# Mutating a minibinder against L antigen family member 3

The binder covered a surface of L antigen family member 3 where an exposed strand edge lies beside a long helix, with hydrophobic side chains between them and charged residues and proline-containing loops around the rim. All structures and changes in binding described here were computed from predicted interfaces, and none was measured.

Target sequence: MSTFNVNLLIPFPSSREAEIVYQVLRVDAEPSRSISKSLKLDNNLLQIEISGTEERKVRVAVTSFFDSIILVTKTLQLFGPPVSNYDYY

Starting binder: SAKEARIARLEYQIRLGKNILSQLQNVDARTASKDGKKWLEDFIRRRAEGVVADIEELERQLAEAEA

Predicted structure:
Amino acid sequence: MSTFNVNLLIPFPSSREAEIVYQVLRVDAEPSRSISKSLKLDNNLLQIEISGTEERKVRVAVTSFFDSIILVTKTLQLFGPPVSNYDYY
Amino acid sequence: SAKEARIARLEYQIRLGKNILSQLQNVDARTASKDGKKWLEDFIRRRAEGVVADIEELERQLAEAEA
Repeated sequence: MSTFNVNLLIPFPSSREAEIVYQVLRVDAEPSRSISKSLKLDNNLLQIEISGTEERKVRVAVTSFFDSIILVTKTLQLFGPPVSNYDYY
Repeated sequence: SAKEARIARLEYQIRLGKNILSQLQNVDARTASKDGKKWLEDFIRRRAEGVVADIEELERQLAEAEA
């Protein structure tokens, strides 16, 4: 039983932001017969484990997952909470 | 003020970018596979290069906004 495991621990500036990312990524879960993906939220810490017995499929899953995290983070960068309530114009 | 709001937005964007960069540099691979670890290192490097470039641009914009 050979496995390839990747673990990620991502702290966010607040628990609200971590929860937003968690909920988006949770909907995106797509298990195949050889891939296991586990997401756990602990306050502002998002814990992710991606593992499987087929390395090529794990690599694809890791790539897709990381690109999703980056995309959600860019969305937060644009629309998440700055210190002020609003960007004034 | 609008200047202060833009500065706050840029600082938030930079903080989020730096958080992602830190996580890319601290990904833990529990596999014994050397090929898997090497692939992950290359994958992280490529993603980190993009994140660094984004942060550098944001920092340039921040300096401009603070001037």

The 67-residue binder had two helices joined by loops and a short strand. Each step mutated the incumbent, the best design so far, which stayed in place unless the variant improved on it. Mutated residues are the binder's, and the partners they touch are the target's.

## Step 1: L24K

Leu24, in the first helix, rested against target Phe66. With lysine there, predicted affinity was lower. The variant could not be placed reliably on the target, probably because a charged group is costly to bury beside an aromatic ring.

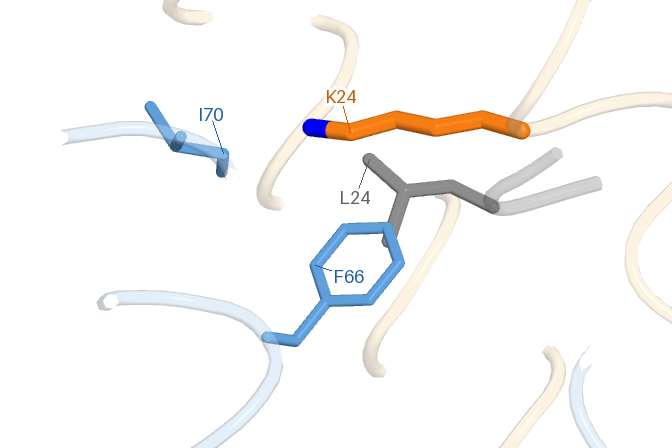
L24K is shown near target Phe66 and Ile70, with the old side chain gray, the new one orange and target residues blue. These views use one predicted model apiece and draw its polar contacts as dashes; the text follows the consensus of the predictions, so the two can differ.

## Step 2: Q23H

Gln23, also in the first helix, touched target Ile10. The calculation was indifferent to histidine. The ring reached Phe12 as well, but the binder shifted and lost hydrogen bonds to Gln77 and Glu17, perhaps cancelling the gain.

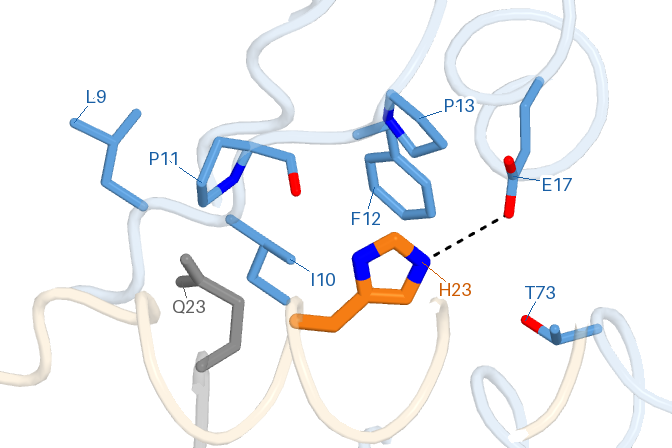
Q23H is shown with target Ile10, Pro11 and Phe12.

## Step 3: A5S, L24F and T31V

Ala5 had no steady partner, Leu24 met Phe66, and the loop residue Thr31 met Phe4. Predicted affinity hardly moved. Ser5 stayed free, Phe24 touched Phe66 and Ile70, and Val31 turned to Val6. Position 24 apparently accepted a larger hydrophobic group, at least in this company.

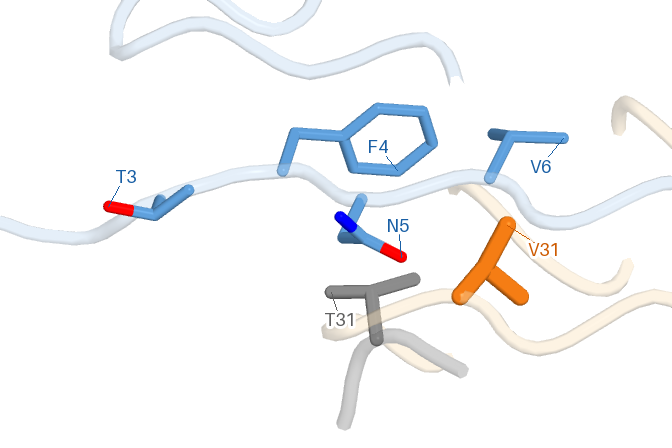
T31V is shown beside target Phe4, Asn5 and Val6.

## Step 4: R9E, A29L and D54E

Arg9 hydrogen-bonded to the backbone of Gln77, Leu78 and Gly80, Ala29 grazed Asn5 and Val6, and Asp54 grazed Lys74. The combination was neither favored nor disfavored by the calculation. Neither glutamate found a steady partner, and Leu29 only brushed Asn7 and Leu8. In a shifted pose, binder Tyr12 took over backbone bonds to Gln77 and Leu78, which may have compensated.

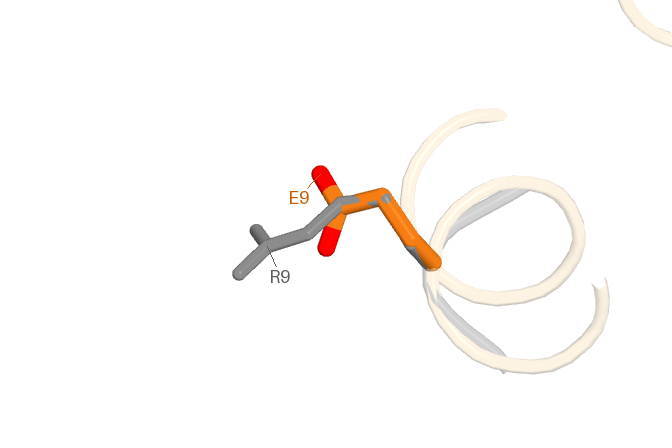
R9E is shown with the old binder laid onto the new pose and no target residue near enough to draw.

## Step 5: R30T

Arg30, in the strand, paired backbone to backbone with target Asn5. Threonine left predicted affinity about the same. The bond persisted, presumably because it needed only main-chain atoms.

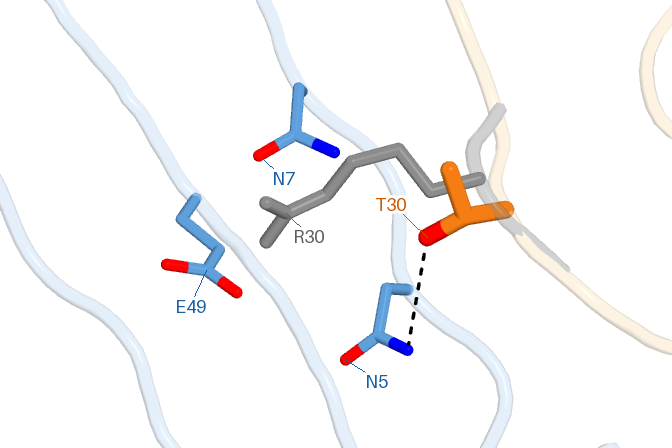
R30T is shown with target Asn5 and Asn7.

## Step 6: A29T

Ala29, next door in the strand, lay just within reach of Asn5 and Val6. Threonine was expected to hurt. No dependable pose emerged, so contacts offer no explanation, though an unpaired hydroxyl at the interface is one possibility.

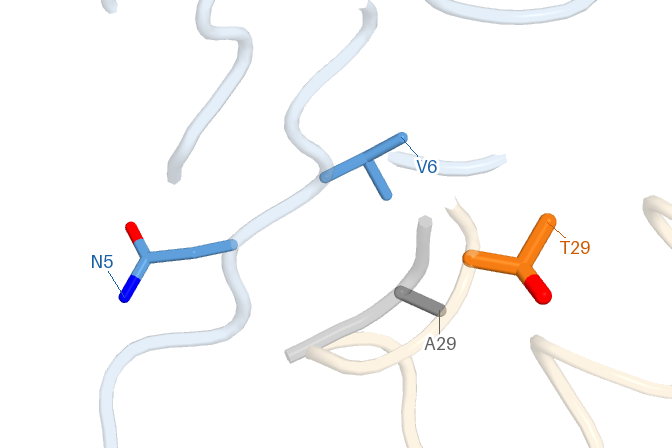
A29T is shown beside target Asn5 and Val6.

## Step 7: D54N

Asp54, in the second helix, made glancing contact with Lys74. The modelled interface deteriorated with asparagine, which had no lasting partner. Since the charge-preserving glutamate of step 4 was tolerated, a longer-range attraction to the lysine may have mattered.

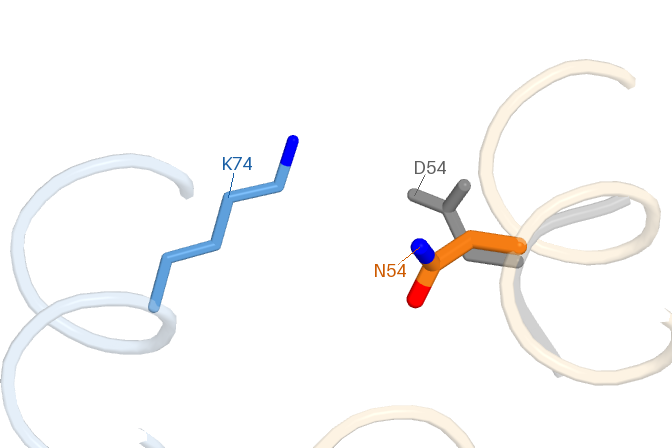
D54N is shown with target Lys74.

## Step 8: Q13T, W39T and F43T

Gln13 hydrogen-bonded to Gln77, while in the second helix Trp39 covered Arg59 and Val62, and Phe43 covered Thr63 and Phe66. Predicted affinity was far lower, and no convincing complex formed in the model. Three short, polar side chains probably left much of the target helix uncovered, although the blame cannot be apportioned.

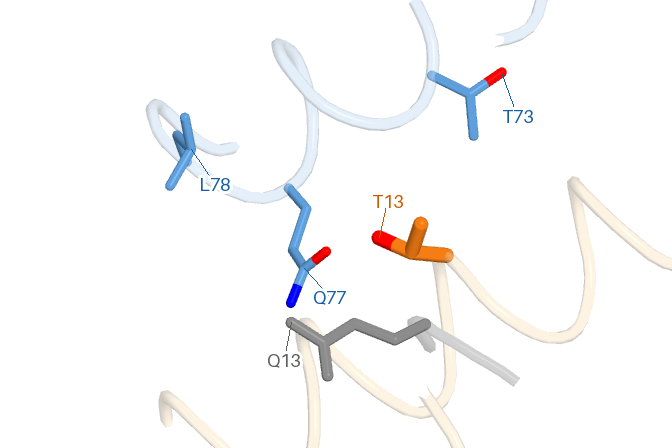
Q13T is shown with target Thr73, Gln77 and Leu78.

## Step 9: F43L

Phe43 lay across target Thr63 and Phe66. Leucine was strongly favored by the calculation and was carried forward. It retained only Thr63, but the binder resettled, its Val27 reaching Ile10 and its Gln23 bonding to the backbone of Pro11. A smaller, still hydrophobic side chain may have allowed better seating overall.

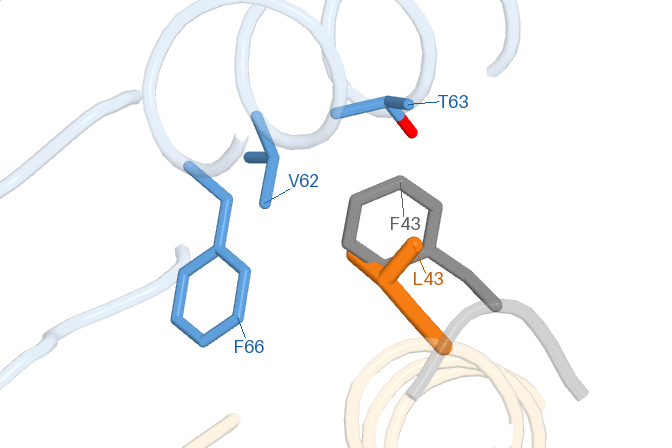
F43L is shown against target Val62, Thr63 and Phe66.

## Step 10: Q23A

In the new incumbent, Gln23 touched Ile10 and Phe12 and bonded to the Pro11 backbone. Alanine gave much higher predicted affinity and was kept. It touched only Ile10, but the pose moved again, restoring hydrogen bonds from binder Arg9 to Gln77 and from binder Tyr12 to Glu17. Removing bulk here seemed to be worth more than the local bond.

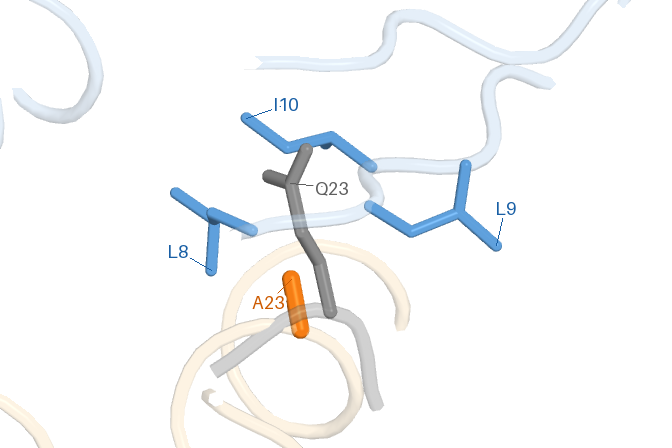
Q23A is shown near target Leu8, Leu9 and Ile10, with the old binder laid onto the new pose.

## Step 11: V27T, D28E and A29V

Val27 touched Leu8, Asp28 paired with the Asn7 backbone, and Ala29 skimmed Asn5 and Val6. The modelled interface was no better or worse. Thr27 added Ile10, Glu28 paired with Leu9, and Val29 met Leu8, suggesting that the strand could slide along the target's edge at little net cost.

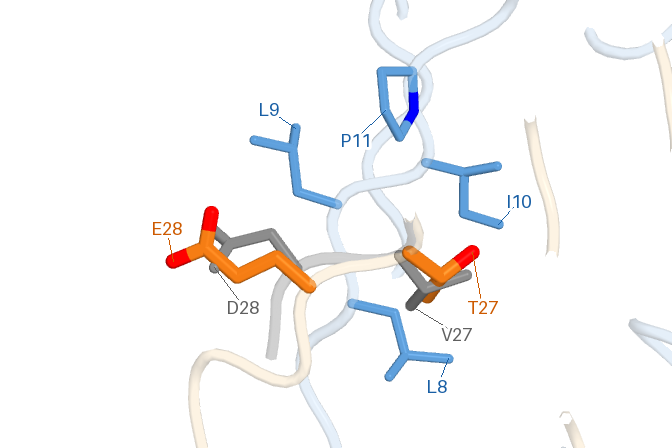
V27T and D28E are shown along target Leu8 to Pro11, with the old binder superimposed on the new pose.

## Step 12: R9F, N19F and G36K

Arg9 bonded to the backbone of Gln77 and Gly80, Asn19 to that of Pro11, and the Gly36 backbone to Glu55. Together the mutations were expected to hurt badly. The binder shifted, leaving Phe9 scarcely touching Gln77 and Phe19 against Phe12, Pro13 and Glu17. Lys36 formed a salt bridge with Glu55 but approached Arg59. Lost hydrogen bonds and charge repulsion were both plausible causes.

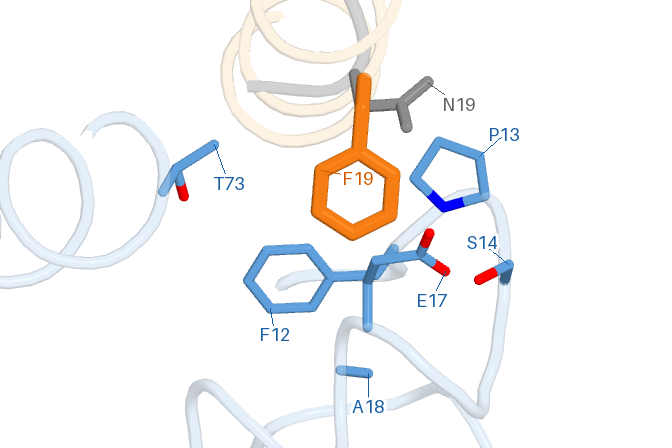
N19F is shown near target Phe12, Pro13 and Glu17, with the old binder laid onto the new pose.

## Step 13: A29V

Ala29 still only brushed Asn5 and Val6. Valine alone made no appreciable difference to predicted affinity, and it merely grazed Asn5. Because valine resembles threonine in shape, the penalty in step 6 more likely came from polarity than from branching.

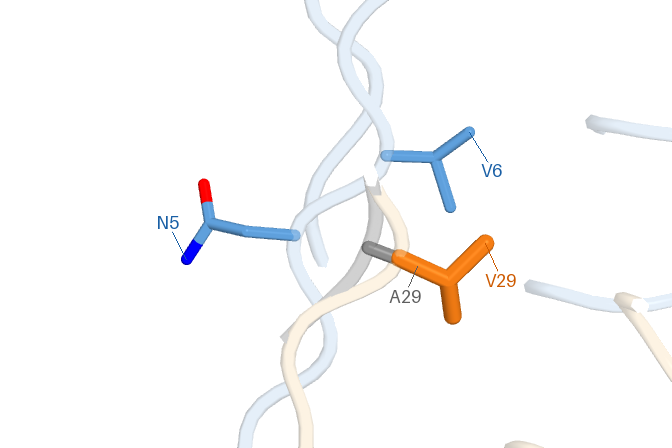
A29V is shown beside target Asn5 and Val6.

## Step 14: L16D

Leu16, in the first helix, nestled among Pro13, Leu76 and Gln77. The calculation disfavored aspartate. Those contacts vanished as the pose shifted, and the carboxylate lay near Glu17, probably adding repulsion to the loss of hydrophobic packing.

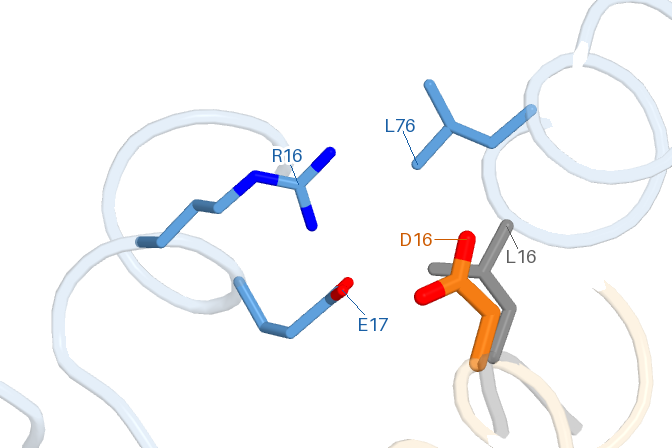
L16D is shown near target Glu17 and Leu76, with the old binder superimposed on the new pose.

## Step 15: L24A, S33D and L40Y

Leu24 and Leu40 both leaned on Phe66, and the loop residue Ser33 hydrogen-bonded to Glu55. The modelled interface deteriorated sharply. Ala24 and Asp33 had no steady contacts, while Tyr40 lay against Val6, Arg59 and Val62. Taking both leucines from Phe66 was a likely cost, but it cannot be separated from the lost serine bond.

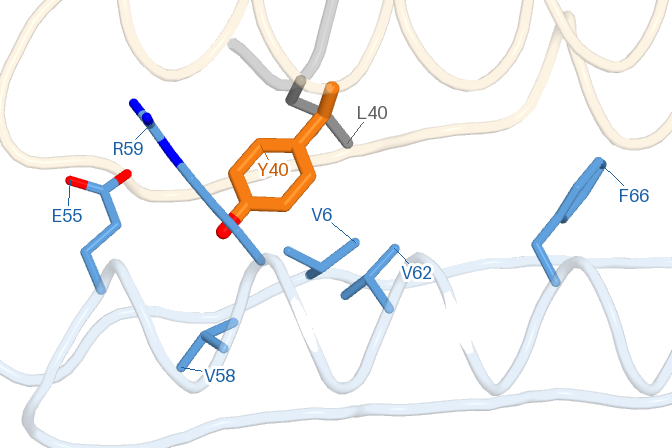
L40Y is shown among target Val6, Arg59, Val62 and Phe66.

## Step 16: A29V, G36L and L40I

Ala29 skimmed Asn5 and Val6, the Gly36 backbone bonded to Glu55, and Leu40 touched Phe66. Predicted affinity was higher, and this variant became the incumbent. In a shifted pose, Val29 met Leu8, Leu36 met Val6 and Arg59, and Ile40 met Val6 and Val62. Together they appeared to fill the hydrophobic seam between the target's strand and helix. A29V alone had been neutral, so the gain presumably required at least one of the others.

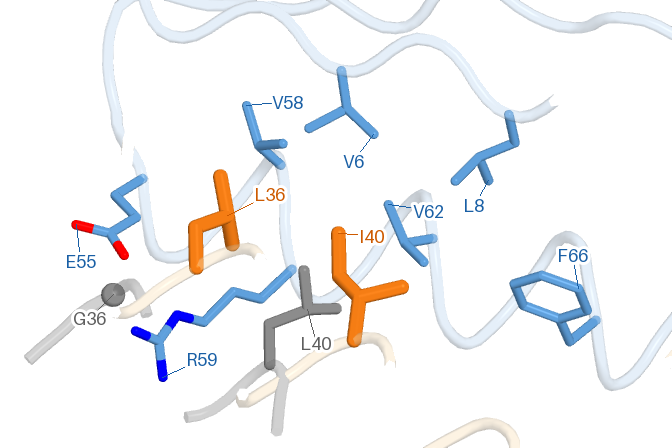
L40I and G36L are shown with target Val6, Arg59 and Val62.

## Step 17: D28Q

Asp28 now paired with the backbone of target Leu9. Glutamine was expected neither to help nor to hurt. It preserved the pairing, again suggesting that the main chain did the work.

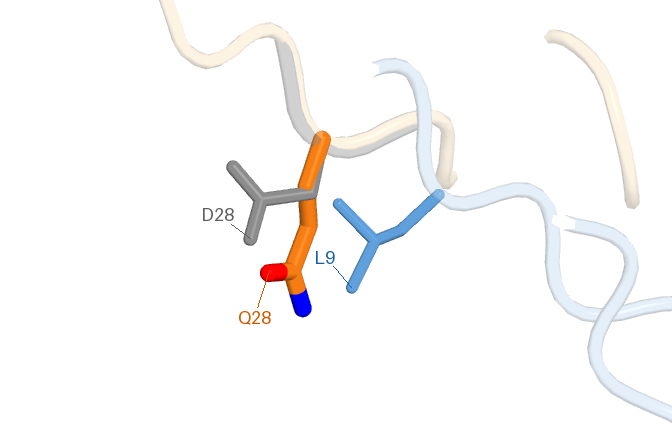
D28Q is shown beside target Leu9.

## Step 18: Q13M, L16I and L36E

Gln13 bonded to Gln77, Leu16 touched Leu76 and Gln77, and Leu36 touched Val6 and Arg59. The calculation put this variant level with the incumbent. Met13 lost the side-chain hydrogen bond but kept its backbone bond and packing, and Ile16 added Glu17. Glu36 gave up Val6 and formed a salt bridge with Arg59, close to the like-charged Glu55. Gains and losses may have balanced.

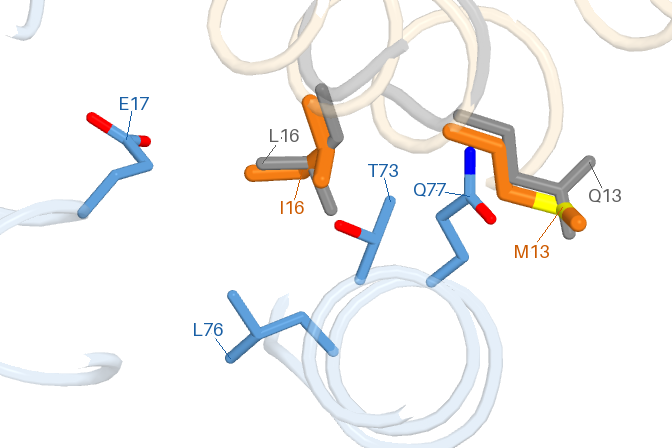
L16I and Q13M are shown with target Glu17, Leu76 and Gln77.

## The final design

The best design came from step 16 and carried Q23A, A29V, G36L, L40I and F43L. Its predicted affinity was far higher than that of the start, and its interface was modelled with confidence.

Final binder: SAKEARIARLEYQIRLGKNILSALQNVDVRTASKDLKKWIEDLIRRRAEGVVADIEELERQLAEAEA

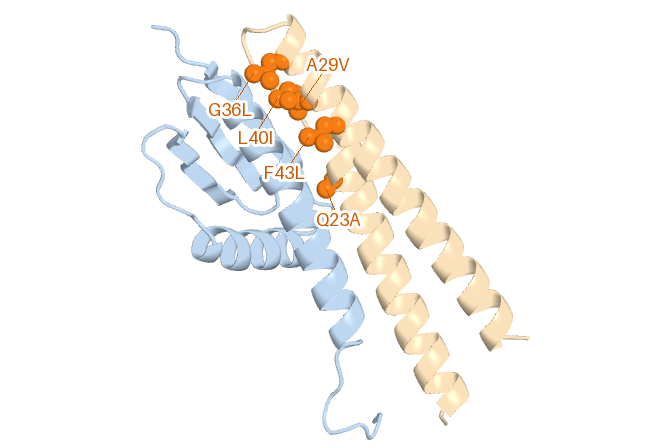
The final complex is shown with the target pale blue, the binder pale orange and side chains that differ from the start as orange spheres.

## What the target wants from a binder

The predictions favored a hydrophobic center: binder Leu24, Val27 and Ile44 around target Phe66, binder Ile20 against Phe12 and Ile69, and an aliphatic residue at position 16 against Leu76. Nonpolar side chains at binder positions 29, 36 and 40 were favored as a group over target Val6, Leu8 and Val62. The largest computed gains came from reducing size, to alanine at 23 and leucine at 43.

The binder's strand paired with target Leu9 and Asn7 through the backbone of positions 28 and 30, whose side chains could vary. At the rim, binder Gln13 and Asn19 hydrogen-bonded to Gln77 and Glu17, and binder Arg47 and Asp54 formed salt bridges with Asp67 and Lys74.

The calculation argued against aspartate at binder position 16, lysine at 24, threonine at 29 and loss of the negative charge at 54. It also disfavored stripping several large hydrophobic contacts from the target helix at once.